Substitutions in a nanobody against HPr

The most distinctive residue at this site is a lysine that sits between two aspartates on one face of a helix, next to an exposed strand. It belongs to the phosphocarrier protein HPr from an Actinomycetes bacterium, and the binder was a 125-residue nanobody. All structures and binding outcomes here came from computation, and none were measured.

Target: MPDSSAALSAMCEVVVGSAAGLHARPAAIVVQTASKLQAAITIQKDDGPVINARSIMSLLTGGIHQGDRIILRAVGESAQDDVKVMADLIAKELDEGTEHH

Starting nanobody: DVQLVESGGGSVQAGGSLRLSCAASGKTISTYTIGWFRQAPGKEREGVAAGSGNGLITYYADSVKGRFTVSLDNAENTVYLQMNSLKPEDTALYYCAASAESPRRVFDPSEYDYWGQGTQVTVSS

Predicted structure:
């Protein structure tokens, strides 16, 4: 009810599910999703650099691999909703195998 | 139905640590979202941390980030809340709660269907 109590920032930790890590197609999907979200989302692995989730170049150079536990932080009016959307996405295998017939 | 029992509460000096446990029975927690909430006297129940039942995603309120850690042990069907660098402001009755659906707002108590009875945490200065 009182939406003013919703955090203007939010954070979570997620284990990367995609076999390719956050590279190639999974990285593109993450950037595409981040660009549609209202909140500004950053990614950080360990003590590494803070990565802008909307920057494909930053993401590709981040060295994030399957099984890594990473920190997502969101800032903005929809931060809590958006960090959850991004966490759910990153936890999945995004590079689905396609069988050719 | 899942039943939840919290344990591990107690009294500790500021700066100290406690580890709360939320033992689940009746169903495995692997498909639930488990939330940790606290309620201080005269205040509304507030979410502090949450985790997906598969252990892949954990959420933290700003007031506890860097100090609290959620972990899950699926073999023991138990969720833990490690609380470090405790402050007097952390004094509260702590509850674990479970949602069979993926909550849109993980810190909204109304999204959780099953609740434990709570364990008291008291932090003295």
């Amino acid at each position: 009810m009182p939406d003013s109590s919703a955090a203007l920032s939010a954070m979570c930790e997620v284990v990367v599910g995609s076999a390719a890590g956050l590279h190639a197609r999974p990285a593109a999907i993450v950037v595409q999703t981040a660009s549609k979200l209202q909140a500004a989302i950053t990614i950080q692995k360990d003590d590494g650099p803070v990565i802008n989730a909307r920057s494909i170049m930053s993401l590709l150079t981040g060295g994030i691999h399957q099984g890594d536990r990473i920190i997502l932080r969101a800032v903005g009016e929809s931060a809590q909703d958006d960090v959850k959307v991004m966490a759910d996405l990153i936890a999945k295998e995004l590079d689905e195998g396609t069988e050719h017939h | 139905d899942v039943q939840l029992v919290e344990s591990g509460g107690g009294s500790v000096q500021a700066g100290g640590s406690l580890r709360l446990s939320c033992a689940a029975s009746g169903k495995t927690i692997s498909t639930y979202t488990i939330g940790w909430f606290r309620q201080a006297p005269g205040k509304e129940r507030e979410g502090v941390a949450a985790g997906s039942g598969n252990g892949l995603i954990t959420y933290y309120a700003d007031s506890v980030k860097g100090r609290f850690t959620v972990s899950l042990d699926n073999a023991e069907n138990t969720v833990y809340l490690q609380m470090n660098s405790l402050k007097p402001e952390d004094t509260a009755l702590y509850y674990c709660a479970a949602s069979a659906e993926s909550p849109r707002r993980v810190f909204d108590p109304s999204e959780y269907d099953y609740w434990g009875q709570g364990t008291q945490v008291t932090v003295s200065s």

Numbering is sequential along each chain, with no antibody scheme. At the start, the binder's L56, T58 (both CDR2) and Y60 (framework) made backbone hydrogen bonds to the target strand at V15, E13 and M11. Binder I57 lay against target V14, A87, D88 and A91, and Y59 against C12 and the lysine, K84. From CDR3, S102 hydrogen-bonded to K84, while R104 and R105 formed salt bridges with target D81. Each mutant was compared with the parent, meaning the best design up to then.

For predicted binding, V106P in CDR3 was harmful. The valine had rested against target K84, and with proline the complex could not be placed reliably. Losing that contact or restricting the backbone may have unsettled the loop in this parent, which was kept.

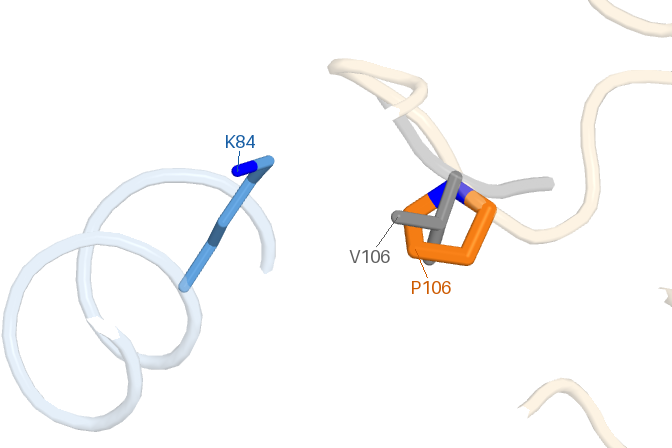
V106P near target K84, with the old side chain gray, the new one orange and target residues blue. Here and below, any dashes link polar atoms that lie close in one sampled model; the description keeps to bonds found in a majority of the models.

With L56V+T58L in CDR2, the modelled hold on the target tightened. Both positions kept their backbone hydrogen bonds, to target V15 and E13, although the smaller V56 gave up leucine's packing against V15 and A91. Valine suits an extended strand and leucine adds nonpolar surface, but no new contact explained the gain. Both substitutions were carried forward.

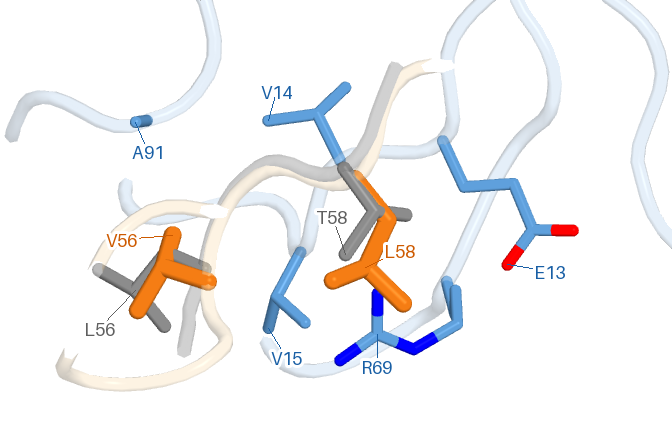
L56V+T58L with target E13, V14, V15, R69 and A91.

Given P103V+R104Y in CDR3, the mutant was expected to fall far short of the parent. In that parent, P103 only grazed target K84, and R104 only grazed D81 and K84. The mutant had no dependable pose. It lacked both a backbone constraint and a positive charge near an aspartate, and either could have mattered.

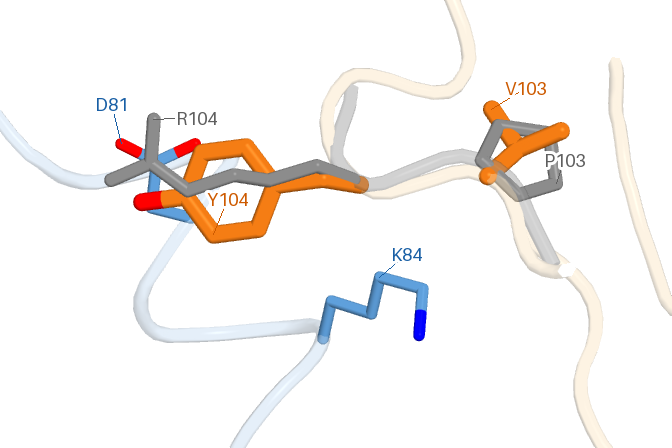
P103V+R104Y laid onto the parent's pose, with target D81 and K84.

The thing to know about V56R+I57V was that it greatly weakened the predicted interaction. Binder V56 had bonded to the backbone of target V15, and I57 had nestled among V14, A87 and A91. No convincing complex emerged. Valine is a carbon shorter than isoleucine and may have underfilled that nonpolar patch, though the substitutions were made together.

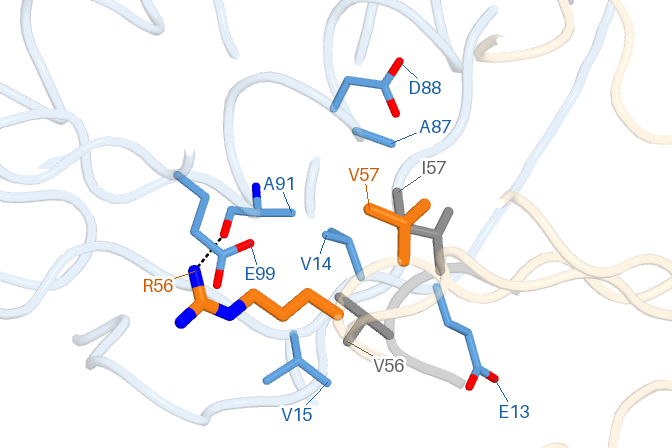
V56R+I57V with target V14, V15, A87, D88 and A91.

On a quick pass, P103I seemed to hurt computed binding badly. Isoleucine brushed target K84 just as proline had, but the neighboring binder S102 lost its hydrogen bond to that lysine. I would infer that the proline shaped CDR3 so that the serine could reach, which also fits the earlier result with valine here.

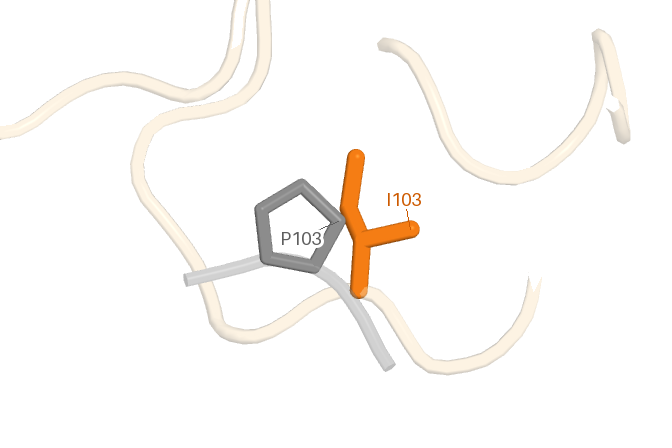
P103I, with no target residue close enough to be drawn.

The L58F+Y59R mutant was predicted to bind far less tightly than the parent. Binder L58 had paired with the backbone of target E13, and Y59 had covered C12 and K84. The new pose was too uncertain to read. Swapping an aromatic ring for a positive charge beside K84 was a plausible cause, but the bulkier F58 could have contributed.

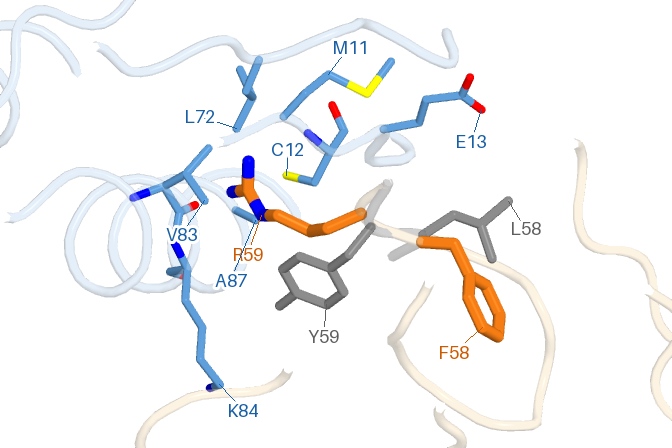
L58F+Y59R laid onto the parent's pose, with target C12, E13 and K84.

For modelled binding, G55F+Y59W in CDR2 was about inconsequential. F55 lost glycine's backbone hydrogen bond to target R69, and W59 kept the contact with C12 but not K84. Binder Y60 came away from target M11 and E13, while V56 gained packing against V15. A large aromatic at 59 was apparently tolerable, but the parent stayed.

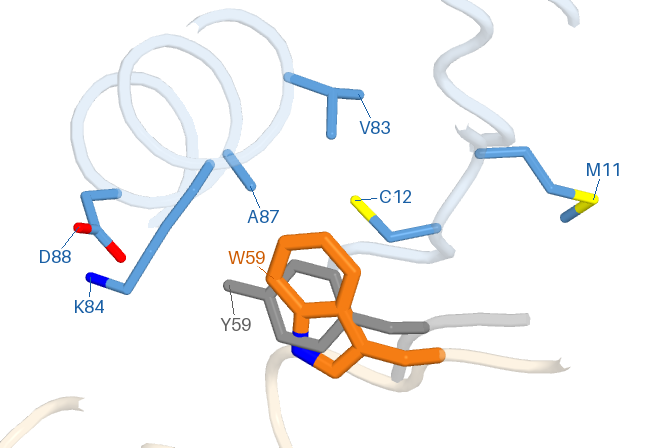
Y59W with target M11, C12, V83 and K84.

With L58D+Y59V, the predicted hold loosened sharply. The backbone bond to target E13 and the ring against C12 and K84 gave way to an unresolved pose. Aspartate is a poor strand former and would have put a negative charge near E13, while valine would have covered much less surface than tyrosine.

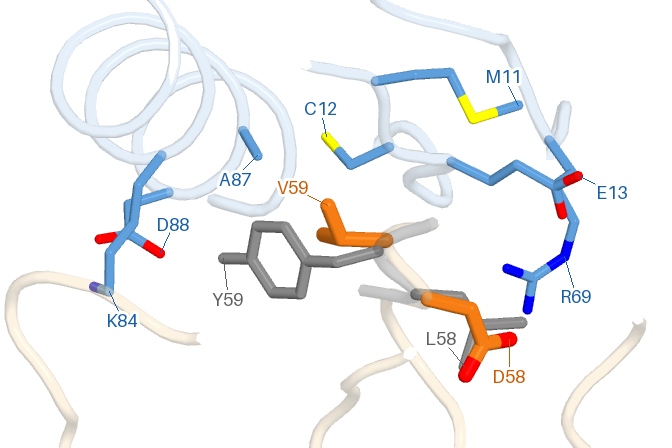
L58D+Y59V laid onto the parent's pose, with target C12, E13, R69 and K84.

Given G55W+R105N, the mutant was expected to fall short of the parent. W55 lost the backbone bond to target R69, and N105 still touched Q80 but could not keep arginine's salt bridge to D81. Binder I57 gained contact with C12, while Y59 left K84 and Y60 lost its backbone bond to M11. Since similar losses had been tolerated with G55F+Y59W, the missing salt bridge was the likelier cause.

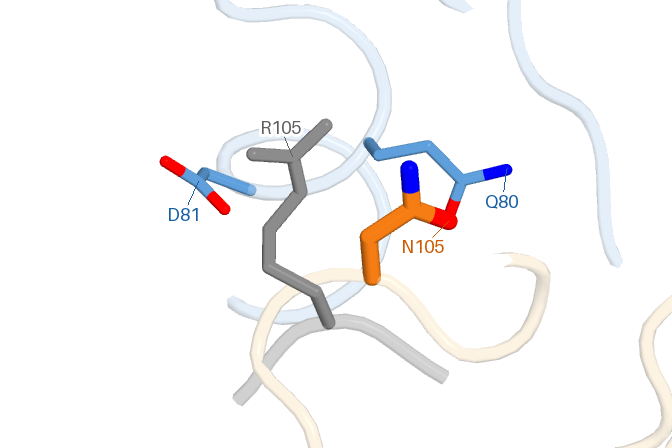
R105N with target Q80 and D81.

G53N in CDR2 strengthened the computed interaction. Glycine had made no lasting contact, and asparagine only just reached target A91. So light a touch explained little, and replacing a flexible glycine may instead have steadied the loop. N53 became part of the parent.

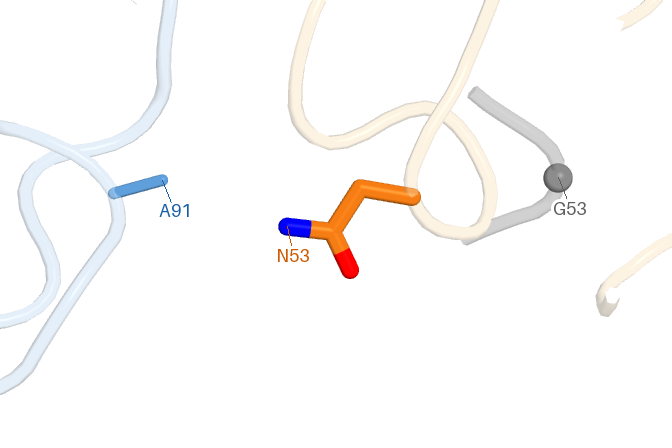
G53N near target A91, with the old binder laid onto the new pose.

At first look, G55E+Y59E seemed to hurt predicted binding severely. Binder G55 had bonded to target R69, and Y59 had lain across C12 and K84. Glutamates might look like natural partners for those basic residues, yet no credible pose formed. Charge was probably a poor replacement for the ring at 59, though the change at 55 confounded that reading.

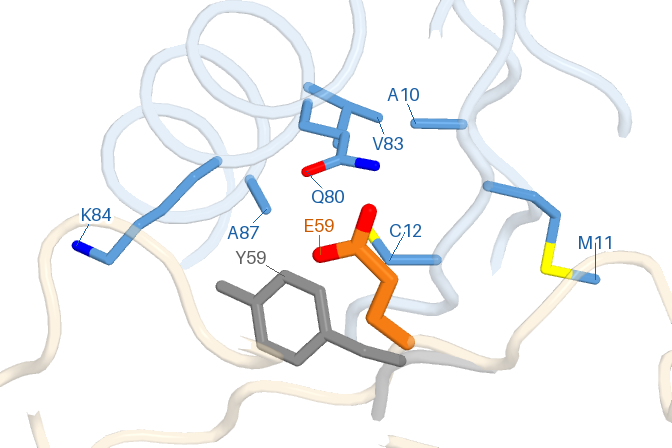
Y59E laid onto the parent's pose, with target M11, C12, V83 and K84.

The G55L+R104S mutant was modelled as binding less tightly than the parent. L55 kept the backbone bond to target R69, and S104 skimmed D81 and K84 as arginine had, so the contacts did not account for the drop. Weaker attraction to D81 or strain from replacing a loop glycine were both possible.

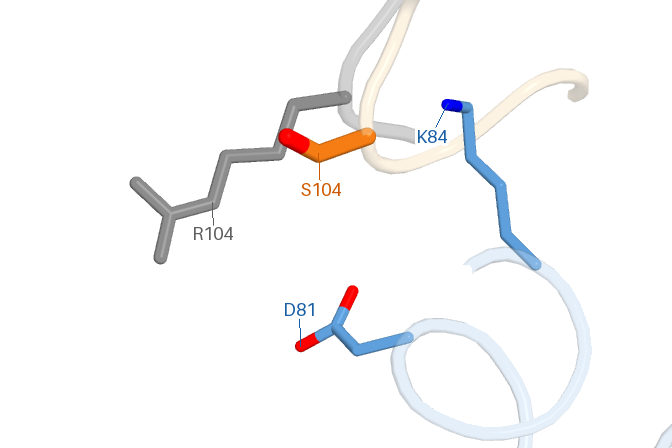
R104S with target D81 and K84.

For predicted binding, Y32L+S52Y was highly beneficial. Position 32, in CDR1, made no steady contact before or after. In CDR2, S52 had not engaged the target either, but Y52 lay against K84 and D88 and hydrogen-bonded to D88. Binder V56 also gained contact with target A91, and R105 a hydrogen bond to Q80, while framework Y60 lost its packing against M11 and D62 its bond to S9. Tyrosine's long reach and hydroxyl suited this charged helix face, although an indirect effect of L32 remained possible. Both were carried forward.

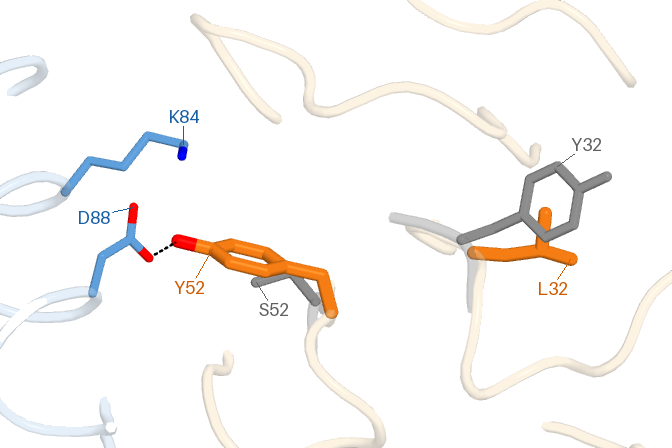
Y32L+S52Y with target K84 and D88.

With V56R alone, the modelled hold stayed about the same. Arginine kept the backbone bond and packing with target V15 but lost A91. Binder I57 lost contact with D88, and binder K65 no longer sat near the like-charged target R73. This tolerance suggested that I57V had been the problem in V56R+I57V, albeit in an earlier parent. The substitution was not kept at this point.

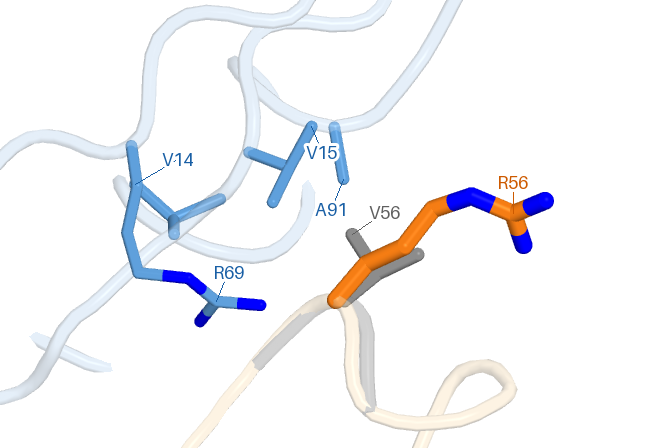
V56R with target V14, V15, R69 and A91.

Given I57A+S102Y, the mutant was expected to fall well below the parent. Binder I57 had filled the space among target V14, A87, D88 and A91, and S102 had hydrogen-bonded to K84. No trustworthy pose remained. Alanine would have left a gap, and tyrosine may have been too large for serine's place.

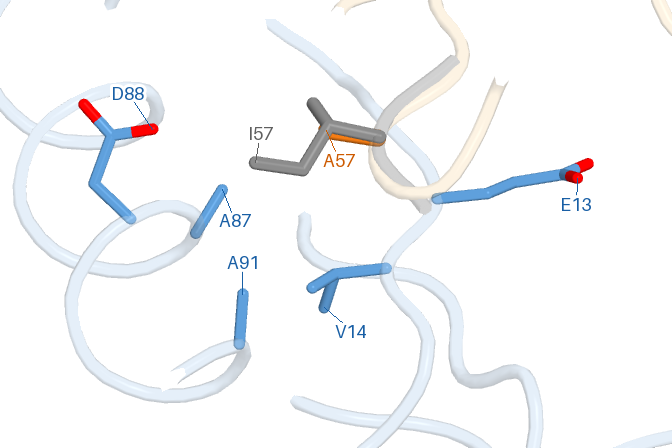
I57A laid onto the parent's pose, with target V14, A87, D88 and A91.

What stood out about G55T+V56G was how much it weakened the predicted interaction. The parent's backbone bonds to target R69 and V15, and valine's packing against V15 and A91, gave way to an uncertain pose. Threonine may have strained the turn, or glycine may have made the start of the paired strand too flexible.

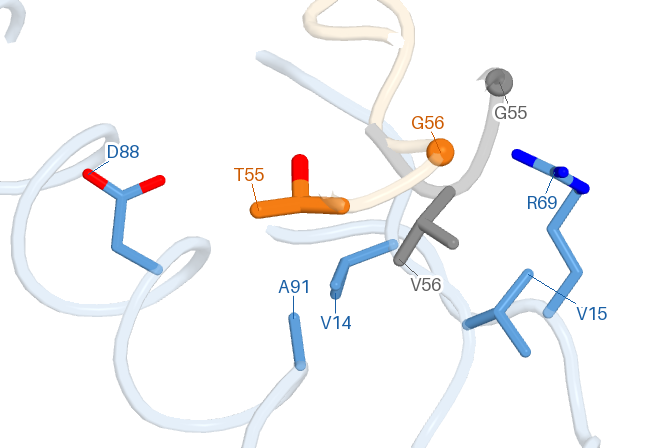
G55T+V56G with target V14, V15, R69 and A91.

On a quick pass, V56R+V106P seemed to help computed binding. R56 again held target V15 and let go of A91. V106 had no steady contact in this parent, and P106 lightly touched Q80. Binder Y52 lost contact with K84, and R105 its hydrogen bond to Q80. Since V56R alone had been neutral, the gain pointed to the proline, by itself or together with arginine. It may have stiffened CDR3 at little cost now that the valine no longer leaned on K84, as it had when V106P first fared poorly. Both substitutions were kept.

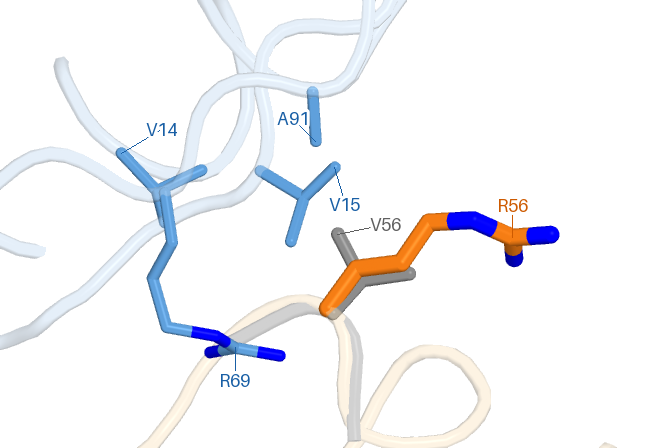
V56R with target V14, V15, R69 and A91.

The Y52G mutant was predicted to bind far less tightly than the parent. Tyrosine had pressed against target D88 and hydrogen-bonded to it, whereas glycine made no lasting contact. This single substitution supported Y52 as a major contributor, though glycine's flexibility may have added to the loss.

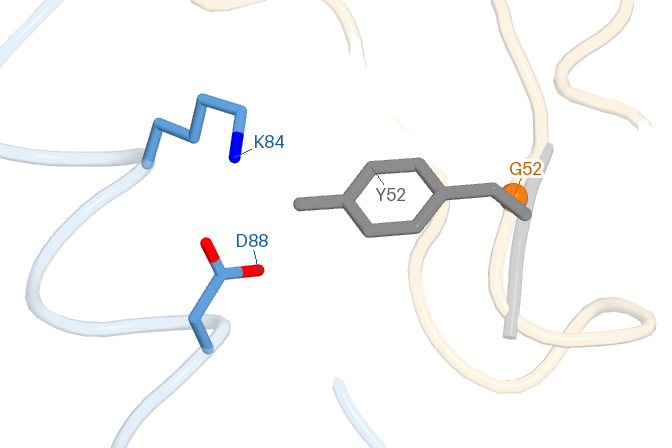
Y52G with target K84 and D88.

For modelled binding, N53F+R56M was very harmful. Binder N53 had been at the edge of target A91, and R56 had bonded to and lain against V15. The mutant could not be placed with confidence. Position 56 had already accepted leucine, valine and arginine, so I suspect crowding by phenylalanine at 53, though neither substitution was tested alone.

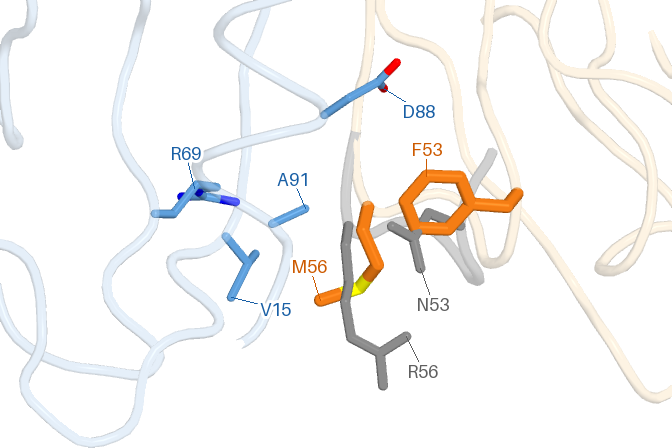
N53F+R56M with target V15, R69, D88 and A91.

The best design overall was the one reached with V56R+V106P. Relative to the start it carried Y32L+S52Y+G53N+L56R+T58L+V106P, and it was predicted to bind far better, with a confidently modelled interface.

Best design: DVQLVESGGGSVQAGGSLRLSCAASGKTISTLTIGWFRQAPGKEREGVAAGYNNGRILYYADSVKGRFTVSLDNAENTVYLQMNSLKPEDTALYYCAASAESPRRPFDPSEYDYWGQGTQVTVSS

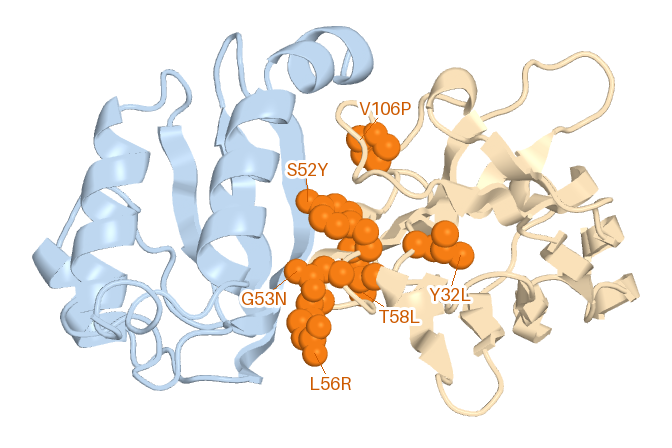
The whole final complex, with the target pale blue, the binder pale orange and side chains that differ from the start as orange spheres.

The predictions favor a binder that pairs its CDR2 backbone with the target strand, from positions 56 and 58 to V15 and E13. Valine or arginine served at 56, and leucine at 58, where it finally rested against target R69. They favor isoleucine at 57 for the patch around target V14, A87 and A91, an aromatic at 59 over C12, and tyrosine at 52 to bond with D88. Glycine at 55 and asparagine at 53 were the preferred loop residues.

In CDR3, the predictions favor serine at 102 for target K84, proline at 103 to position it, and arginines at 104 and 105 for D81. Proline at 106 helped only in the later background. They argue against removing the side chain at 52 or replacing P103. On the weaker evidence of paired substitutions, they also argue against shrinking I57, putting a small or charged residue at 59, adding bulk at 53, or giving up the arginines facing D81.